Designing an antibody Fv against a Streptomyces antitoxin

This site on a Streptomyces antitoxin poses a problem of mixed chemistry. Arginines and lysines crowd one part, a glutamate-rich loop runs through another, and aromatic side chains lie among the charges. A binder has to cover the nonpolar surface while finding partners for the polar groups it takes out of water.

Target sequence: MESIALEAARRGLAGVLDRTQLENTPVAVTRRGKAAVVLLPPGRYAEAAAARGEETEPEDGPHTVDDLRKELAAILRKVQFEGARVRLHRHGAPAAVVVSVTWFEHTEPPATA

Starting Fv: VH: QVQLVQSGAEVKKPGSSVKVSCKASGGSISSDLISWVRQAPGQGLEWMGWITLILDDINYAQKFQGRVIITADESSNTAYMELNSLKSEDTAVYYCAKAPLARPSSGSRGGYERKVIWGQGTMVTVSS VL: DIVLTQTPLSLPVSLGDQASISCRSSQSLLSGNRNTYLHWYLQKPGQSPKLLIYKVSNRASGVPDRFSGSGSGTDFTLKISRVEAEDLGVYFCSQTFNGEYITFGAGTKLELK

Computed backbone of the complex, before any changes:
């Protein structure tokens, strides 16, 4: 899986989202060699969610790179510590869904209501 | 089991500083969210800020901006909160609280279990 | 900041009574279709707070089923079906809606008449 350090991702969010949206490439965002979150292209997210039996939609995230940059740490905290999945946008369309590493690596059937 | 052990009670003069430690055992803090919350005698809970080690990010409550410094040392598995320019109204019990990465839970409506572990608290008394 | 208003601030009870505590949020805590970031803590005398209920209605590990949470959007309720001596203390609602800060209600003291 492609990876990028958090600092570099924060500075180059437009390029990262162009990669997930246009190149259909999952991207791990890392800090000190540890994966913090995974950015899944929309189609890749849809496949992973279906395979996991995920019944809920992602939360809608910021629609501009400027707003995403301002909110990035808050979004990543919700993803990591609340189990949120957050849809990110680029060029007026979905560009990625941010998921936790634990969500991405989960191999057991998802919980049922 | 994971536990948080805080440094002992302190008595401080107005204008001085205090640094409270919060050491985790039974698990690493490197992936955790660590909050600092205080409670003045007979009062409610007041969030002071947090450090998110895996995000290399620190956020402070507006009330404490400029007076509080939150840090962590991963090698000693310890978080710290320093409060400067102490006043009598800073007399409170200071808690650290830790949240691990969220994990899927089976059979729950929440889908992801929320766990929060609190330290025992550190009484800081500011008096002349 | 999101303000949480608890009522009542003091709730005198006899053992065996039902108890009901309200928390109102200054804005909706619902995010996405299913996530509502309202939590309840219990602080027993001389102890640290402990998580009781997370995301409106989910009991934390080890919490008896006499505790139940409900509500939606901005209005939330914690109920205790039969108060026991170990339930006495101060109950706080708390929110983690936006990932930037936490706020708490002022607390409700559950105490013997």
């Amino acid at each position: 899986m492609e990876s990028i350090a958090l600092e570099a991702a924060r500075r180059g969010l437009a390029g990262v989202l162009d990669r997930t949206q246009l190149e259909n490439t999952p991207v791990a965002v890392t800090r000190r060699g540890k994966a913090a979150v995974v950015l899944l292209p929309p189609g890749r997210y849809a496949e992973a969610a279906a395979a996991r039996g995920e019944e809920t939609e992602p939360e809608d995230g910021p629609h501009t790179v400027d707003d995403l940059r301002k909110e990035l740490a808050a979004i990543l905290r919700k993803v990591q510590f609340e189990g949120a999945r957050v849809r990110l946008h680029r060029h007026g369309a979905p560009a990625a869904v941010v998921v936790s590493v634990t969500w991405f690596e989960h191999t057991e059937p998802p919980a049922t209501a | 089991q994971v536990q948080l052990v805080q440094s002992g009670a302190e008595v401080k003069k107005p204008g001085s500083s205090v640094k409270v430690s919060c050491k985790a055992s039974g698990g690493s803090i490197s992936s955790d969210l660590i909050s600092w919350v205080r409670q003045a005698p007979g009062q409610g809970l007041e969030w002071m800020g947090w450090i998110t080690l895996i995000l290399d990010d620190i956020n402070y409550a507006q009330k404490f901006q400029g007076r509080v410094i939150i840090t962590a040392d991963e090698s000693s598995n310890t978080a710290y909160m320093e409060l400067n320019s102490l006043k009598s109204e800073d007399t409170a019990v200071y808690y650290c609280a830790k949240a691990p990465l969220a994990r899927p839970s089976s059979g729950s409506r929440g889908g992801y279990e929320r766990k929060v572990i609190w330290g025992q608290g550190t009484m800081v008394t500011v008096s002349s | 900041d999101i303000v949480l208003t608890q009522t009542p601030l003091s709730l005198p009870v006899s053992l065996g009574d039902q108890a009901s505590i309200s928390c109102r949020s200054s804005q909706s805590l619902l995010s996405g279709n299913r996530n509502t970031y309202l939590h309840w803590y219990l602080q027993k005398p001389g102890q640290s707070p402990k998580l009781l209920i997370y995301k409106v209605s989910n009991r934390a590990s080890g919490v008896p089923d006499r505790f139940s949470g409900s509500g939606s959007g901005t209005d939330f309720t914690l109920k205790i079906s039969r108060v026991e001596a170990e339930d006495l203390g101060v109950y706080f609602c708390s929110q983690t809606f936006n990932g930037e800060y936490i706020t708490f209600g002022a607390g409700t003291k559950l105490e013997l008449k």

The structures and all effects on binding are a prediction model's presumably reasonable guesses, and none has been measured. Numbering is sequential along each chain and follows no antibody scheme. Binder residues are marked VH or VL, and unmarked residues belong to the target. Each step is made on, and compared with, the parent, meaning the best design so far.

Step 1. With phenylalanine in place of VH Ile54, in CDR-H2, predicted affinity increases. The isoleucine rests against the target's Ala36. Phenylalanine keeps that contact, reaches Arg31 and Gln80, and adds a backbone hydrogen bond to Arg31. The broader ring probably fills this space better, enough to offset losses nearby, including the hydrogen bond from VH Ser30 to Lys34. This design becomes the parent.

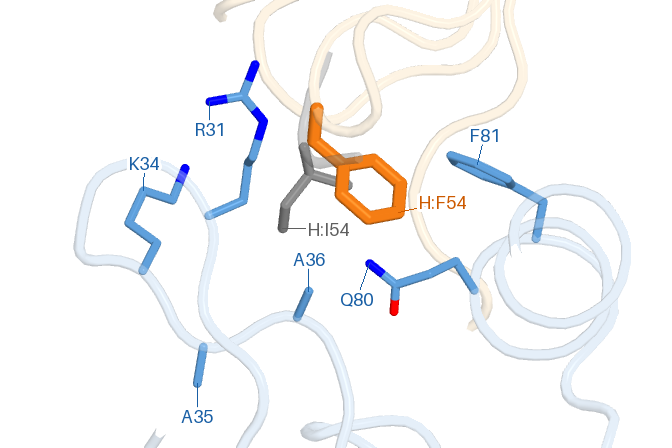
Phenylalanine in place of VH Ile54, with the old side chain gray, the new one orange, and target residues including Arg31, Ala36 and Gln80 blue. The close-ups each come from a single predicted structure, whose polar contacts are dashed; the discussion ignores those that don't recur across predictions.

Step 2. Phenylalanine in place of VL Tyr101, in CDR-L3, underperforms in silico and is dropped. Neither ring makes a steady contact with the target, so the interface does not explain why losing the hydroxyl matters.

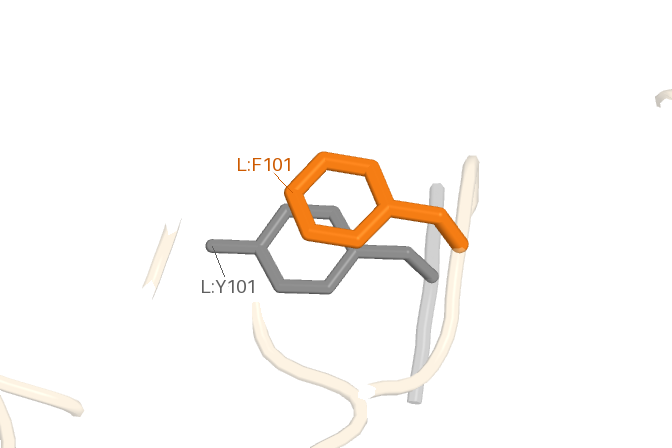
Phenylalanine in place of VL Tyr101, with no target residue near enough to draw.

Step 3. Proline in place of VL Asn98, also in CDR-L3, is predicted to be very harmful. The asparagine only grazes Ala74 and Lys78, whereas proline sits against Lys78, but the neighbouring VL Phe97 loses its backbone hydrogen bond to that lysine. VH Asn59 also loses its hydrogen bond to Arg77. Proline restricts the main chain and may distort this loop, at a cost that new hydrogen bonds elsewhere do not repay. The asparagine stays.

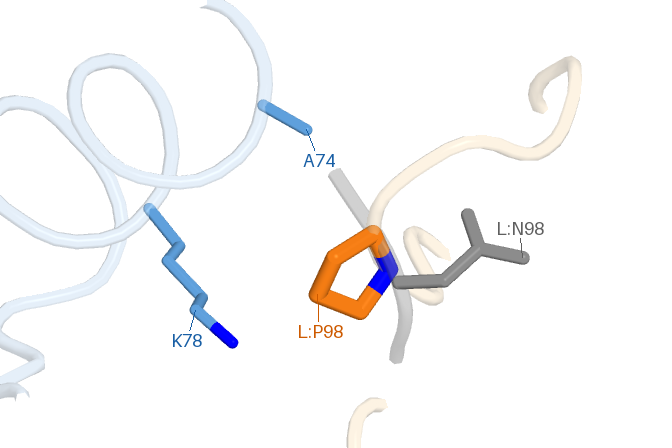
Proline in place of VL Asn98, beside the target's Ala74 and Lys78.

Step 4. Computed binding goes down with asparagine in place of VH Leu53, and the parent stands. Either side chain at this CDR-H2 position merely brushes Arg32, and the one contact gained is a hydrogen bond from VL Ser31 to Lys78. Nothing in these contacts accounts for the decline.

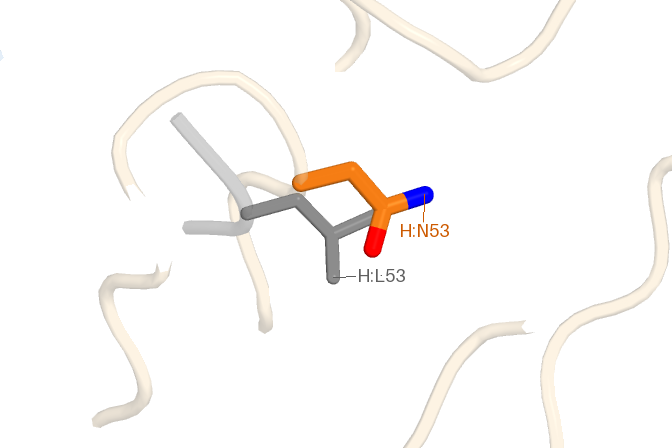
Asparagine in place of VH Leu53, with no target residue within drawing range.

Step 5. Two swaps come together, glycine in place of VH Leu55 and proline in place of VH Arg114, and predicted affinity decreases sharply. In CDR-H2, glycine gives up the leucine's packing against Leu76. In CDR-H3, proline removes the salt bridge to Glu82 and finds no lasting contact of its own. The links from VH Asp56 to Arg32 and from VH Asn59 to Arg77 go too. Either swap could be responsible, and neither is kept.

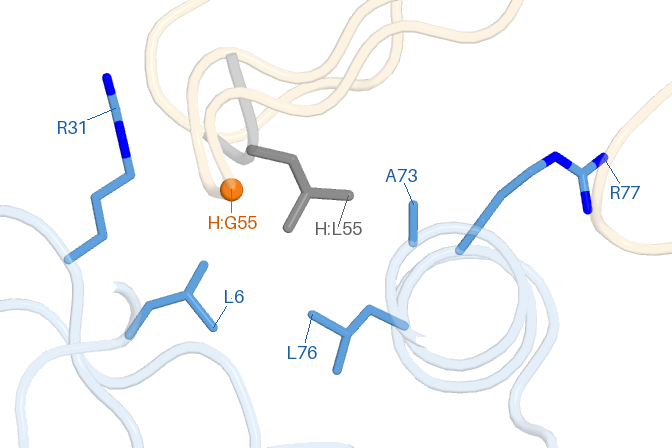
Glycine in place of VH Leu55, among target residues including Leu6, Arg31, Leu76 and Arg77.

Step 6. Tyrosine in place of VH Gly110, in CDR-H3, leaves computed binding about the same. The ring leans on Glu54, which the glycine hardly reaches. Laying an aromatic group against a flexible, charged loop residue probably gains little, and the parent keeps its glycine.

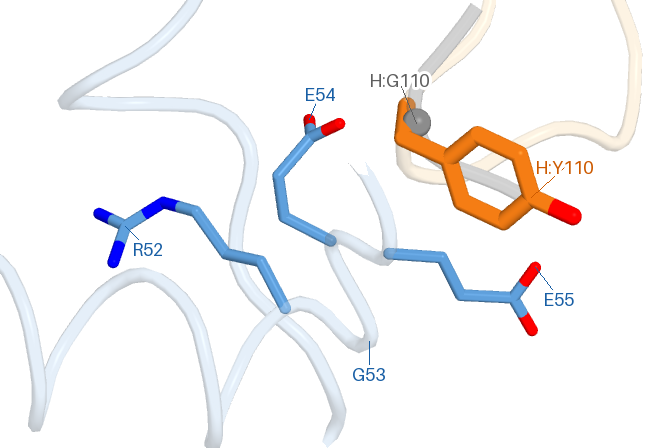
Tyrosine in place of VH Gly110, alongside the target's Arg52, Gly53, Glu54 and Glu55.

Step 7. A design with isoleucine in place of VH Thr52 and proline in place of VH Leu101 outperforms the parent in silico. Both positions, one in CDR-H2 and one in CDR-H3, touch Phe81 before and after, although proline lacks the leucine's contact with Gln80. Among the shifts around them, VH Ser30 regains its hydrogen bond to Lys34 and VH Glu74 loses its salt bridge to Arg32. Isoleucine may offer the phenyl ring a more nonpolar surface, and proline may steady its loop, but the credit cannot be divided. Both swaps are carried forward.

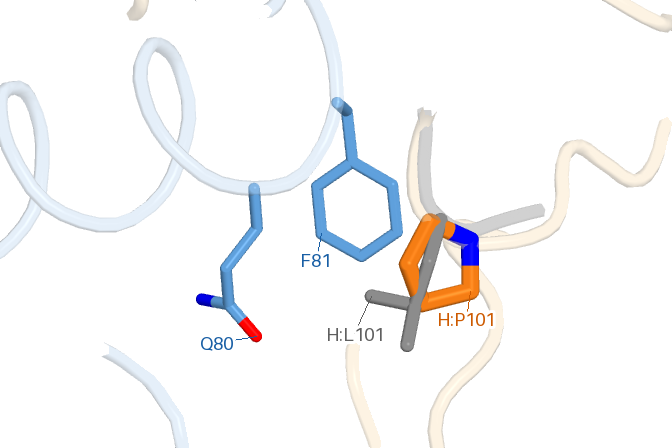
Proline in place of VH Leu101, next to the target's Gln80 and Phe81.

Step 8. Arginine in place of VH Ser30, in CDR-H1, is predicted to be harmless but brings no gain. The serine's hydrogen bond to Lys34 gives way to one with the backbone of Arg32, while VH Ser31 settles against Lys34. This looks like an even trade, and the serine remains.

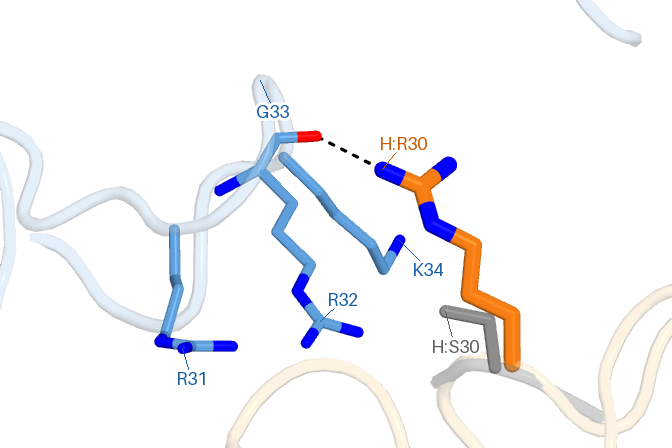
Arginine in place of VH Ser30, with the target stretch from Arg31 to Lys34.

Step 9. For glycine in place of VH Pro101, the predicted effect is negative. Proline packs against Phe81, but glycine only skims it and Gln80. Hydrogen bonds from VH Ser30 to Lys34 and from VH Phe54 to Arg31 also disappear, though CDR-L1 picks up contacts with Glu57 and Asp60. Since both leucine and proline reach Phe81 from here, the likely cost is lost nonpolar cover, perhaps with a looser loop. The proline is retained.

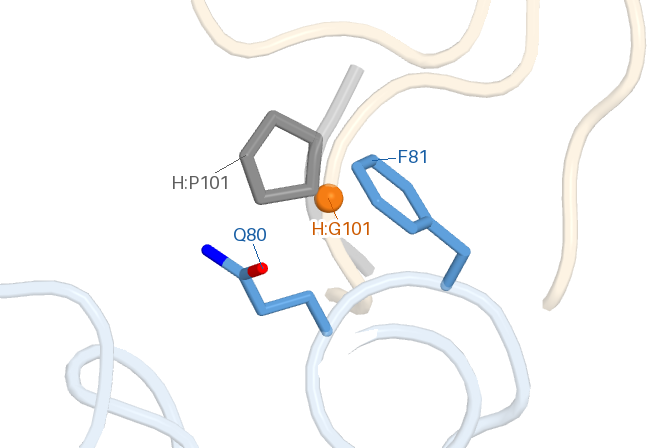
Glycine in place of VH Pro101, next to the target's Gln80 and Phe81.

Step 10. Computed binding goes up with arginine in place of VL Phe97, in CDR-L3. Both residues make a backbone hydrogen bond to Lys78, and arginine brings a like charge close to that lysine, so the local contacts do not explain the gain. Farther off, VL Gly32, VL Arg34 and VH Arg114 form new hydrogen bonds to the backbones of Asp60, Glu57 and Phe81 respectively, while some VH packing against Arg31 and Arg77 is lost. The benefit may be indirect, through better seating on the acidic loop. This is the new parent.

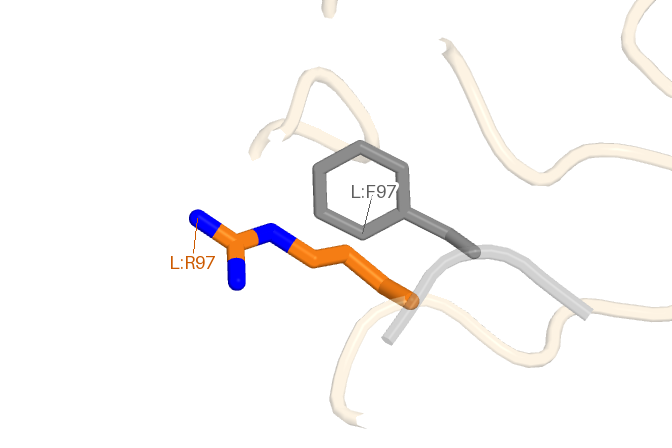
Arginine in place of VL Phe97, with no target residue close enough to appear.

Step 11. Histidine in place of VH Arg109, in CDR-H3, is neutral in silico and is not adopted. The arginine's salt bridge to Glu55 is lost, and histidine makes only glancing contact with Arg52 and Glu54. That bridge seems to be worth little, perhaps because water satisfies these charges about as well.

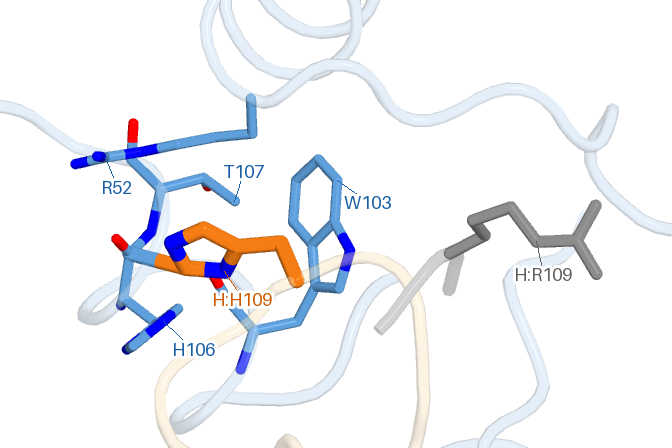
Histidine in place of VH Arg109, with the old binder laid onto the new pose near the target's Arg52, Trp103 and His106.

Step 12. Predicted affinity decreases with phenylalanine in place of VH Asp56, in CDR-H2. The aspartate forms salt bridges with Arg31 and Arg32, whereas the ring simply lies against Arg31. VL Arg97 also loses its backbone hydrogen bond to Lys78. These adjacent arginines appear to prefer a countercharge to an aromatic face, and the aspartate stays.

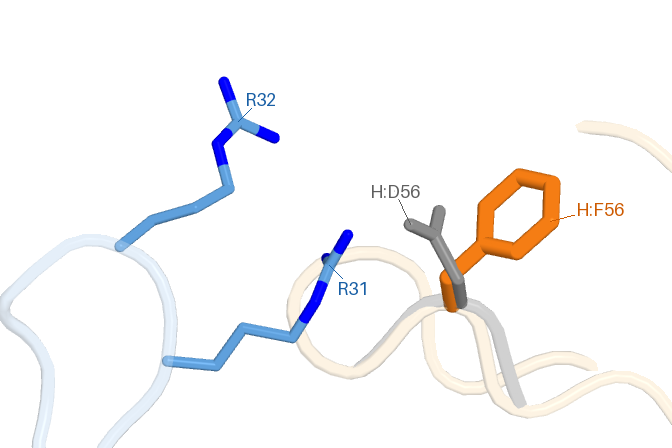
Phenylalanine in place of VH Asp56, beside the target's Arg31 and Arg32.

Step 13. Alanine in place of VH Pro104, together with valine in place of VL Thr96, has a strongly negative predicted effect. The CDR-H3 proline nestles among Arg52, Thr102, Trp103 and His106, while alanine engages only Thr102, through packing and a backbone hydrogen bond. In CDR-L3, valine matches threonine's shape but lacks the hydroxyl that bonds to Glu82. VL Lys55 and VL Arg34 lose their hydrogen bonds to the target backbone as well. Both swaps remove plausible anchors, so neither can be singled out, and both are discarded.

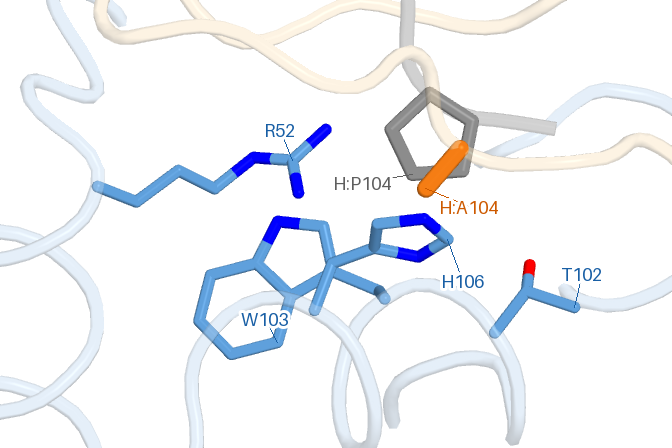
Alanine in place of VH Pro104, with the target's Arg52, Thr102, Trp103 and His106.

Step 14. Predicted affinity is essentially unchanged by phenylalanine in place of VH Tyr112, in CDR-H3. Either ring covers Gly83, and phenylalanine also meets Trp103. The ring presumably does the work here, with little help from the hydroxyl. The parent keeps its tyrosine.

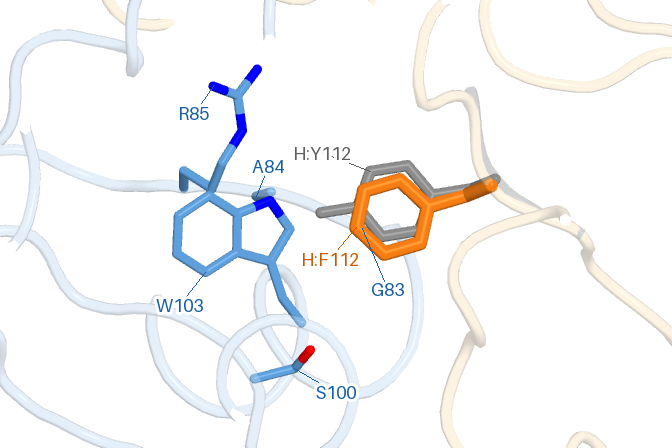
Phenylalanine in place of VH Tyr112, near target residues including Gly83, Ala84 and Trp103.

Step 15. With leucine in place of VH Ser30 and glutamate in place of VH Ile52, the design underperforms by a wide margin in silico and is set aside. In the parent, the serine hydrogen-bonds to Lys34 and the isoleucine sits against Phe81. The variant cannot be placed reliably on the target, so its contacts are unknown. Burying a carboxylate against a phenyl ring is a plausible cause, especially as VH position 30 tolerates arginine, but the leucine is not tested alone.

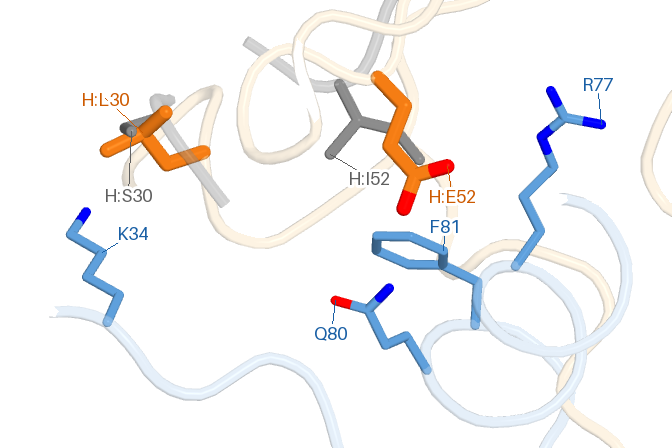
Glutamate in place of VH Ile52 and leucine in place of VH Ser30, laid onto the parent's pose with the target's Lys34, Arg77, Gln80 and Phe81.

The best design overall is the one from step 10, carrying VH Ile52, VH Phe54, VH Pro101 and VL Arg97. It far outperforms the starting Fv in silico, and its interface is predicted with confidence.

Final Fv: VH: QVQLVQSGAEVKKPGSSVKVSCKASGGSISSDLISWVRQAPGQGLEWMGWIILFLDDINYAQKFQGRVIITADESSNTAYMELNSLKSEDTAVYYCAKAPPARPSSGSRGGYERKVIWGQGTMVTVSS VL: DIVLTQTPLSLPVSLGDQASISCRSSQSLLSGNRNTYLHWYLQKPGQSPKLLIYKVSNRASGVPDRFSGSGSGTDFTLKISRVEAEDLGVYFCSQTRNGEYITFGAGTKLELK

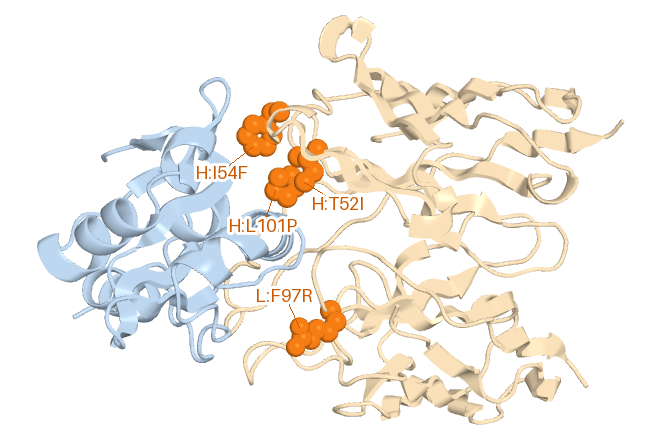
The whole final complex, with the target pale blue, the binder pale orange, and side chains that differ from the start as orange spheres.

The predictions favor nonpolar cover for the target's Phe81, supplied by VH Leu33, VH Ile52 and VH Pro101, and an aromatic ring at VH position 54 across Arg31, Lys34 and Ala36. They also favor an acid at VH position 56, facing Arg31 and Arg32, and arginine over phenylalanine at VL position 97, possibly for indirect reasons. VH Pro104 beside Trp103, and the polar partners of Glu82, VH Arg114 and VL Thr96, look worth preserving, as does VH Leu55, though that evidence comes from paired swaps. There is more freedom at VH positions 30, 109 and 110, and either tyrosine or phenylalanine serves at VH position 112. The predictions argue against glycine, and probably a negative charge, beside Phe81, and against proline at VL position 98. They also favor keeping VH Leu53 and VL Tyr101, even though these make little or no contact with the target.